Side-chain chemistry at a nanobody–peptidase interface

The site on this peptidase posed a mixed chemical problem. An exposed strand offered backbone hydrogen bonds, nonpolar side chains lay beside it, and the surrounding helices presented histidines and charges of both signs. A binder had to complement these groups while compensating for the water it displaced. All structures and rankings described here were computed predictions, with no affinity measurements behind them.

Target peptidase: MTHYRVLFERYDWDIEVCIIVENPNVQYILSRLKDLGCPDDVLHRAASRIENYENSGFTFTNQEEHKSIIVINRPDSAEEFIDTYNHEKNHVEMHICKEFGIDPYSEKAAYLSG

Starting nanobody (VHH): QVQLVESGGGVVQAGGSLRLSCAASGSDVSGHRMAWYRQAPGNVRRLVAAISPDGSSTNYEDSVRGRFTISRDNAENTVSLQMNSLKPEDTAIYYCNVLFTEGGGDSFRLSWGQGTQVTVSS

This is the structural model for those sequences.
Amino acid sequence: MTHYRVLFERYDWDIEVCIIVENPNVQYILSRLKDLGCPDDVLHRAASRIENYENSGFTFTNQEEHKSIIVINRPDSAEEFIDTYNHEKNHVEMHICKEFGIDPYSEKAAYLSG
Amino acid sequence: QVQLVESGGGVVQAGGSLRLSCAASGSDVSGHRMAWYRQAPGNVRRLVAAISPDGSSTNYEDSVRGRFTISRDNAENTVSLQMNSLKPEDTAIYYCNVLFTEGGGDSFRLSWGQGTQVTVSS
């Protein structure tokens, strides 16, 4: 498993991207979600999703802390990785828009997407 | 942007009752999990009670089970916590939150209120 951070400096938004290639490190991901305040029932669903659904992703955001986690689970190819990453990144961008009252069709939102 | 405003906190004697309310504006919170947490001085925020989107399922911390009741009114966009038989150890800042589940179940967004103080005197 590989993980790294992306900081959107304009909005002080910290994004942790966790990439599972072969062997999921479910305990690491669950600990990171718990640190962000993820409820136990959602932790259980996240564990099940990671174990049972290849080529998948999900996003969790704590809006108070301006922190998000993106999980990309066992992509079959670079193309599948890019598609999943862009899908989950779009969720984070929408969460930032909601936090700061940004119209998702504005030029500010286009900057986030670009 | 959802805004969650807690109210109903205050000072009460041990054995007394309080009712907390959390009003949501800016987003419809029906269809989403809501909860009350509390934070005593020097401690982390801890779950007190949670309620399912339709109100049909509830969960309580062991120390409040039988004394506290979480409820929601989706038409009024609110969640409430009835607190009976209050004890000094219930003294804390009480926060409500909502967990938005979006994107067909692959997107989660946790939003918090600002908190309301509850002080239980002995």

Residues were numbered sequentially along each chain, without an antibody numbering scheme. In the starting model, the binder's CDR3 loop ran along the target strand, with Asp106, Phe108 and Leu110 making backbone hydrogen bonds to target Thr59, Thr61 and Gln63. Binder Arg33 in CDR1 paired with target Asp41, while framework residues Gln1, Arg45 and Trp112 made further contacts. Each candidate was made from the best design so far and compared with it, and its swaps were carried forward only if it ranked better.

The first candidate, Arg33→Ser/Asp106→Glu, ranked worse than the starting design. Serine lost the arginine's salt bridge to target Asp41 and its packing against Pro39. Glutamate kept the backbone bond to target Thr59 and stayed near the like-charged Glu88, but gave up contact with Phe58 and hydrogen bonds to His87 and His91. Either swap could have been responsible.

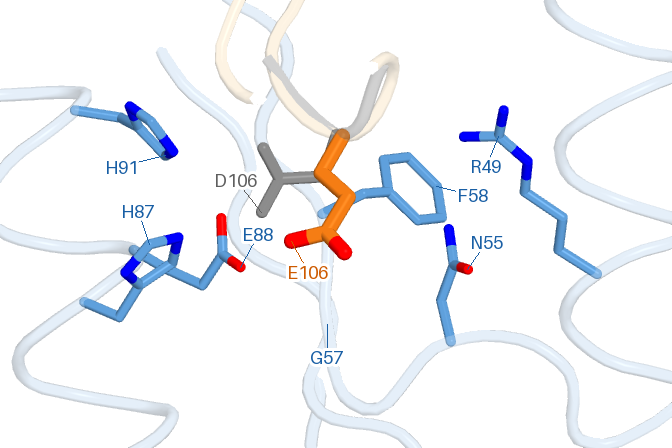
Asp106→Glu is shown near target Phe58, His87, Glu88 and His91, with the old side chain gray, the new one orange and target residues blue. Only one of the repeated predictions is pictured each time, with dashes for its possible hydrogen bonds; the text counts only contacts that most of the models share.

Gly103→His/Phe108→Tyr, both in CDR3, ranked better and became the best design so far. Histidine rested against target His91, which glycine had only grazed, while tyrosine preserved the phenylalanine's backbone bonds and its packing with target Val42 and Phe60. Binder Asp106 also changed partners, leaving target Phe58, His87 and Glu88 for a salt bridge with Arg49. The added packing and more suitable charge environment may both have helped, although this comparison could not separate the swaps.

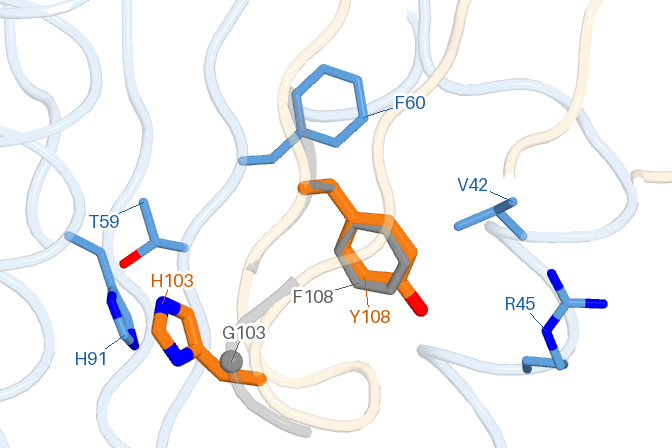
Gly103→His/Phe108→Tyr is shown with target Val42, Phe60 and His91.

Arg33→Met in CDR1 ranked worse. Methionine still lay against target Pro39 but, being uncharged, could not form the salt bridge to Asp41. This suggested that the arginine's charged tip contributed something its nonpolar stem alone could not supply.

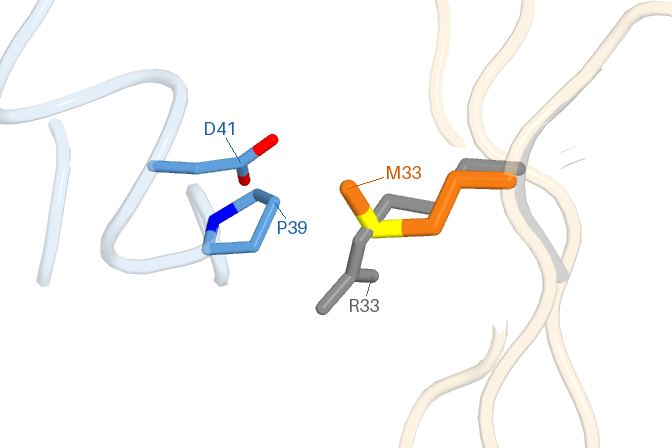
Arg33→Met is shown beside target Pro39 and Asp41.

With Tyr108→Gly, the design ranked far worse. Tyrosine had covered target Val42 and Phe60 while its backbone bonded to Thr59 and Thr61, whereas the glycine variant could not be placed reliably on the target. Removing the ring probably both reduced nonpolar burial and loosened the paired stretch of CDR3.

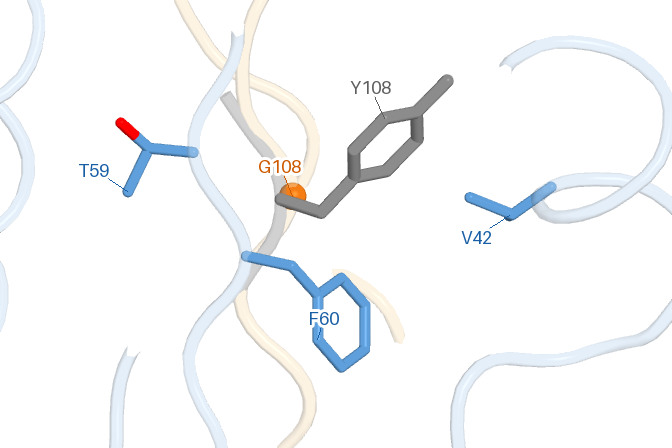
Tyr108→Gly is shown with target Val42, Thr59 and Phe60.

The candidate carrying Arg33→Lys/Tyr108→Val ranked far worse. Lysine retained the salt bridge to target Asp41 but lost Pro39. Valine kept the backbone bonds and touched target Val42, Phe60 and now Phe58. Elsewhere, binder Leu99 left target Phe60, binder Arg109 and Ser111 lost hydrogen bonds to target Gln63, and binder Asp106 approached target Glu88. The pair appeared to disturb the wider interface, though neither swap was tested alone.

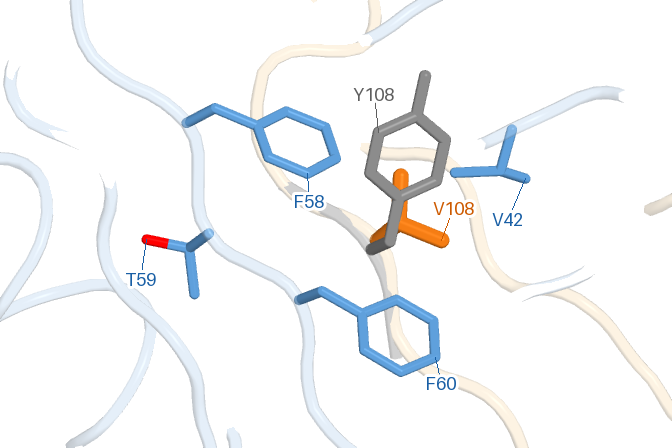
Tyr108→Val is shown among target Val42, Phe58 and Phe60.

Asp106→Tyr, in CDR3, ranked worse. The backbone bond to target Thr59 survived, but the salt bridge to Arg49 disappeared and the ring found no steady contact in return. A neutral aromatic group seemed a poor substitute for a carboxylate beside that positive charge.

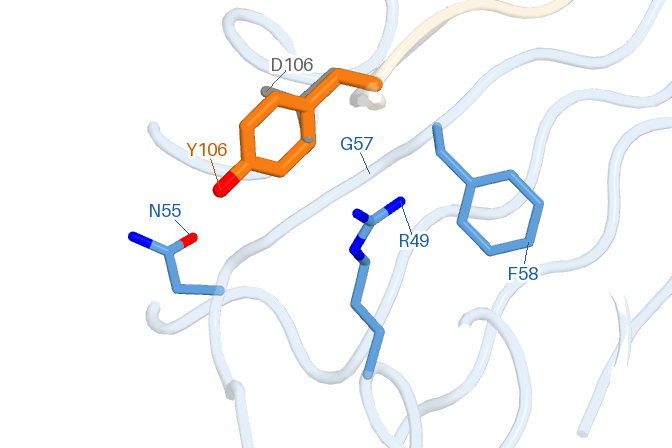
Asp106→Tyr is shown near target Arg49 and Phe58.

The swap Leu110→Arg, later in CDR3, ranked far worse. Leucine had fitted against target Gly37 and Phe60 and made backbone bonds to Thr61 and Gln63. With arginine, no dependable bound arrangement emerged. A long, charged side chain was probably costly to accommodate on this nonpolar patch.

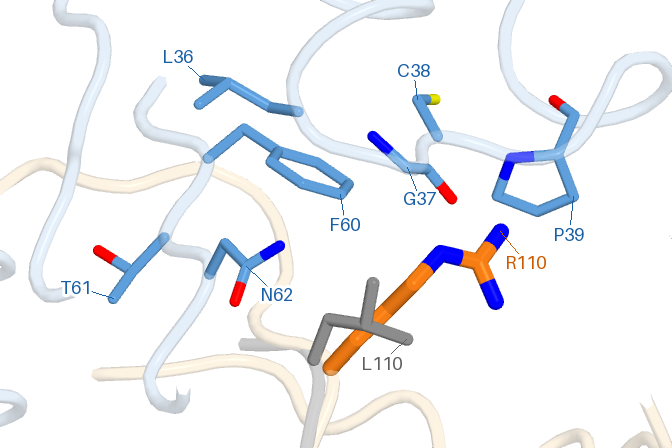
Leu110→Arg is overlaid on the earlier design's pose near target Gly37, Pro39 and Phe60.

At the same position, Leu110→Met ranked far worse. Methionine kept the leucine's contacts and additionally reached target Pro39, so the contacts did not explain the result. The patch may have preferred leucine's branched shape to a longer, more flexible chain, even a nonpolar one.

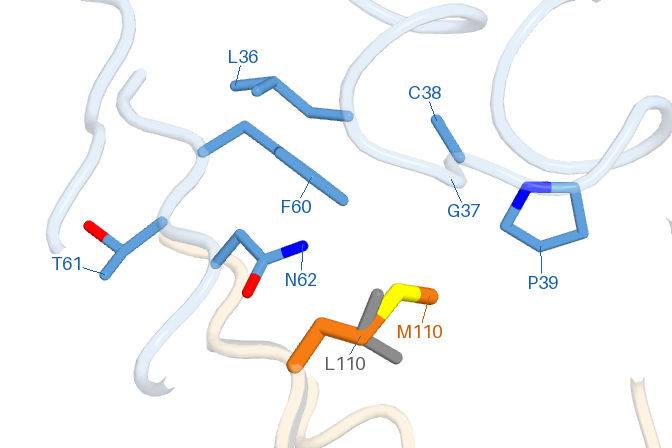
Leu110→Met is shown with target Gly37, Pro39 and Phe60.

Leu99→Lys, near the beginning of CDR3, ranked far worse. In the best design so far, this leucine touched target Pro39, Val42 and Phe60, but the lysine variant had no reliable placement. The likely difficulty was bringing an ammonium group against a surface unable to replace its surrounding water.

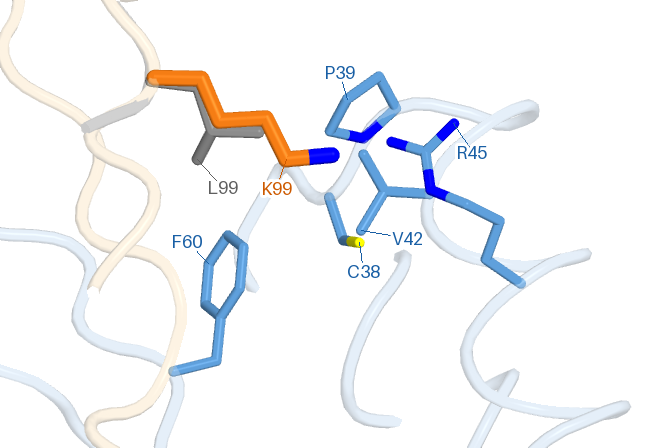
Leu99→Lys is overlaid on the earlier design's pose beside target Pro39, Val42 and Phe60.

Ser111→Asp, at the end of CDR3, ranked better and was carried forward. Serine had hydrogen-bonded to target Gln63, whereas aspartate simply packed against it, and binder Arg109 also lost its hydrogen bond to that glutamine. These changes offered no clear reason for the gain, and no new salt bridge appeared.

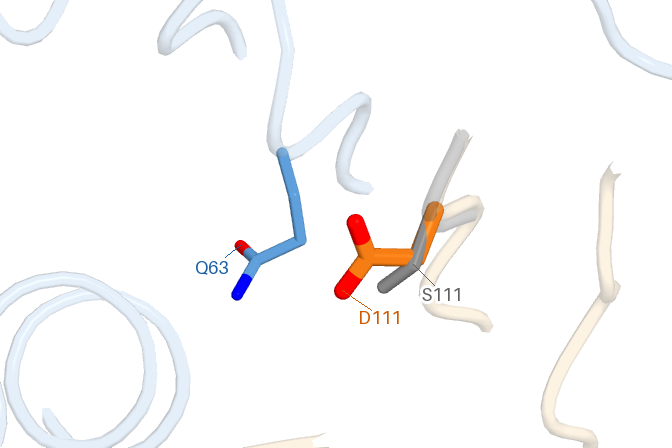
Ser111→Asp is shown next to target Gln63.

With Ser107→Pro in the middle of CDR3, the candidate ranked far worse. Serine had touched target His91 and hydrogen-bonded to His95, while the proline variant's position on the target was uncertain. Proline lacks both the hydroxyl and a backbone amide hydrogen, and its ring may have distorted the loop between two residues bonded to the target strand.

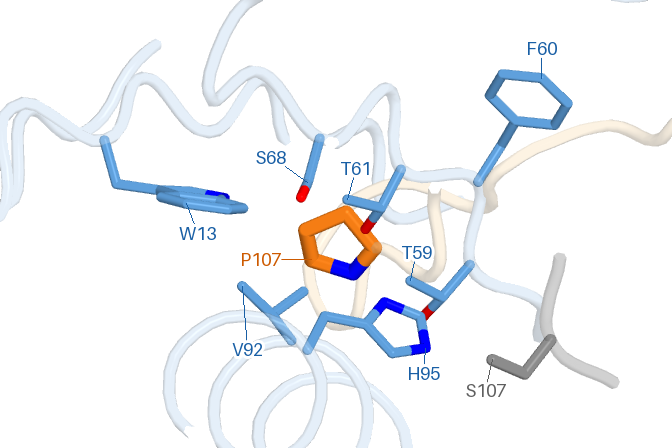
Ser107→Pro is overlaid on the earlier design's pose near target Thr59, Thr61 and His95.

The reversion Tyr108→Phe ranked worse. Both rings contacted target Val42 and Phe60, and both residues made the same backbone bonds. This single swap showed that the predictions favored the tyrosine hydroxyl in this design, although no identified contact accounted for the preference.

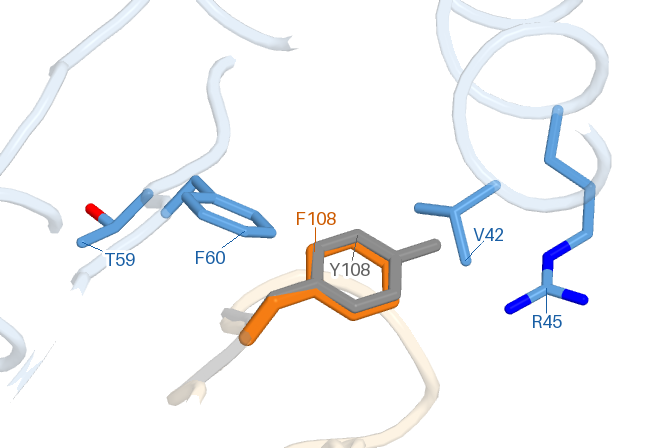
Tyr108→Phe is shown with target Val42, Arg45 and Phe60.

Arg33→Gly/Arg109→Asn, spanning CDR1 and CDR3, ranked far worse. Binder Arg33 had engaged target Pro39 and Asp41, and binder Arg109 had lain along target Gln63, His95 and Lys98. Without them, no convincing complex was predicted. Two long, positive side chains were removed together, so their shares of the loss remained unknown.

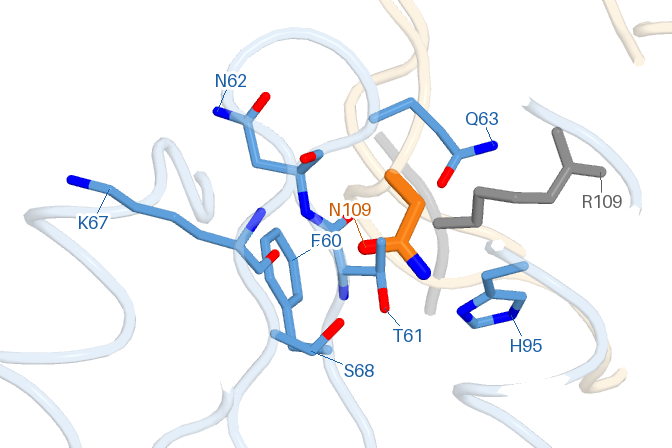
Arg109→Asn is overlaid on the earlier design's pose near target Thr61, Gln63 and His95.

The single swap Arg109→Gln ranked far worse. Glutamine retained contact with target Gln63, His95 and Lys98 and removed the like-charge encounter with that lysine. However, binder Glu102 lost its hydrogen bond to target His95, binder His103 left target His91, and binder Asp106 exchanged its bridge to target Arg49 for proximity to Glu88. A positive side chain at 109 may therefore have helped organize the rest of the loop.

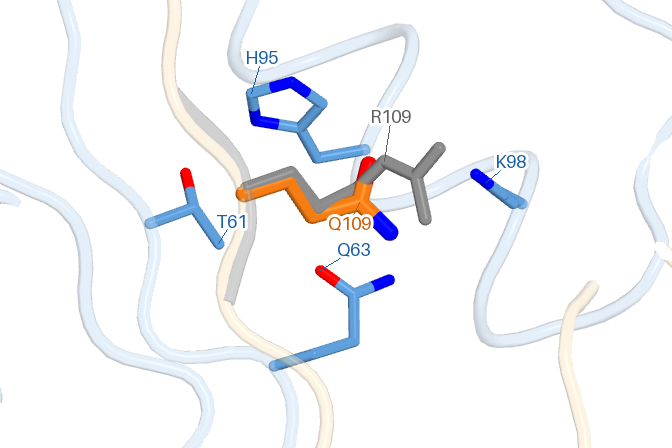
Arg109→Gln is shown among target Gln63, His95 and Lys98.

Ser107→Gly gave a candidate that ranked worse. Glycine only brushed target Thr59 and His91 and lacked the serine's hydrogen bond to His95. Binder Glu102 replaced His103 against target His91, while binder Asp106 left target Arg49 to bond with His87, close to Glu88. Serine thus seemed to supply a polar contact and to steady its neighbors.

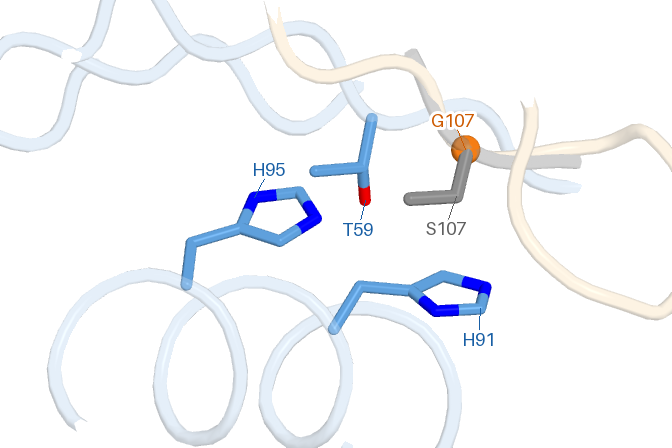
Ser107→Gly is shown with target Thr59, His91 and His95.

Together, the CDR3 swaps Glu102→Ala/Asp106→Tyr ranked far worse. Alanine lost the hydrogen bond to target His95. Tyrosine kept the backbone bond to target Thr59 but replaced the salt bridge with packing against Arg49 and Phe58, and binder Arg109 gained contact with target Thr61. The drop exceeded that of Asp106→Tyr alone, which suggested a role for Glu102, although the earlier candidate had lacked Asp111.

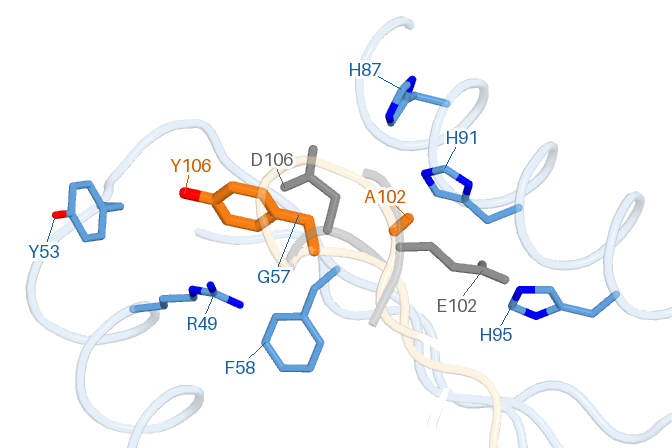
Glu102→Ala/Asp106→Tyr is shown near target Arg49, Phe58 and His95.

The candidate with Tyr108→Thr ranked far worse. In place of the tyrosine's packing with target Val42 and Phe60 and its backbone bonds to Thr59 and Thr61, there was no bound arrangement that could be trusted. Threonine generally suits an extended strand, so the result suggested that this position also needed a large ring to cover the nonpolar surface.

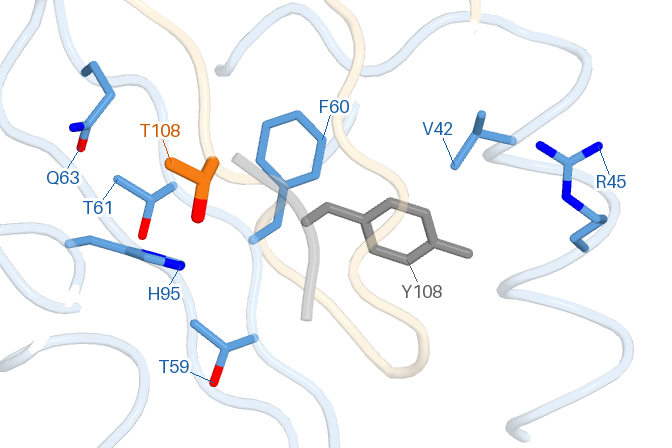
Tyr108→Thr is overlaid on the earlier design's pose near target Val42, Thr59, Phe60 and Thr61.

Arg109→Lys ranked better and joined the retained swaps. Lysine still lay against target Gln63 and His95 but no longer crowded the like-charged Lys98, which now formed a salt bridge with binder Glu102. Set beside the glutamine result, this suggested an advantage in keeping a positive charge at 109 while holding it clear of the target lysine.

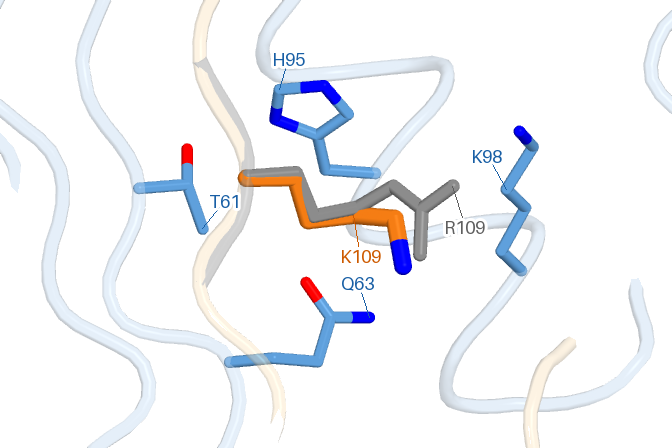
Arg109→Lys is shown among target Gln63, His95 and Lys98.

With Leu99→Val, the candidate ranked about the same, and leucine was kept. The shorter valine still touched target Pro39 but no longer reached Val42 or Phe60. Meanwhile, binder Arg33 gained packing against target Asp41, and binder Leu110 against target Asn62. These adjustments may have offset the loss, and the contrast with lysine suggested that nonpolar character mattered more here than exact size.

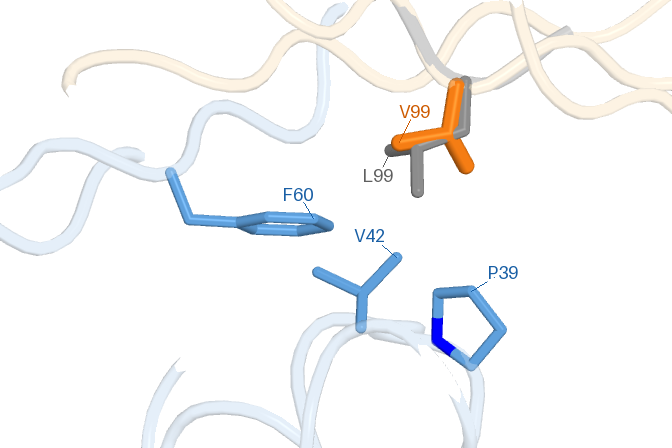
Leu99→Val is shown beside target Pro39, Val42 and Phe60.

The best design overall carried Gly103→His/Phe108→Tyr/Arg109→Lys/Ser111→Asp, all in CDR3. It ranked far better than the starting design, and its interface was predicted with confidence.

Final nanobody: QVQLVESGGGVVQAGGSLRLSCAASGSDVSGHRMAWYRQAPGNVRRLVAAISPDGSSTNYEDSVRGRFTISRDNAENTVSLQMNSLKPEDTAIYYCNVLFTEHGGDSYKLDWGQGTQVTVSS

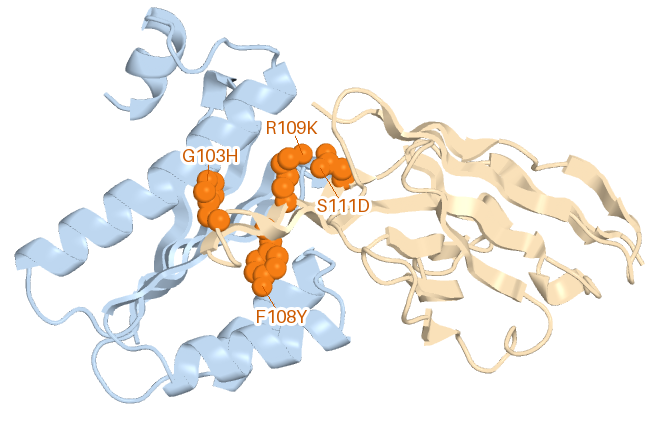
The whole final complex is shown with the target pale blue, the binder pale orange and the side chains that differ from the start as orange spheres.

Taken together, the predictions favored a binder whose CDR3 paired with the target backbone at Thr59, Thr61 and Gln63 through positions 106, 108 and 110, while covering the nonpolar patch around target Phe60. That patch was best served by an aromatic ring at binder position 108, preferably tyrosine, by leucine at 110, and by a nonpolar residue at 99, where leucine and valine ranked alike.

Around this core, the predictions favored arginine at binder position 33 facing target Asp41, serine at 107 bonded to target His95, and a positive side chain at 109, with lysine preferred and binder Glu102 paired with target Lys98. Aspartate remained the choice at 106, although its salt bridge to target Arg49 was absent from the final model. Aspartate at 111 helped for unclear reasons, and histidine at 103 added contact with target His91 but was never tested alone. The predictions argued against positive charges at 99 or 110, methionine at 110, small side chains at 108, proline or glycine at 107, and neutral replacements at 33, 106 or 109.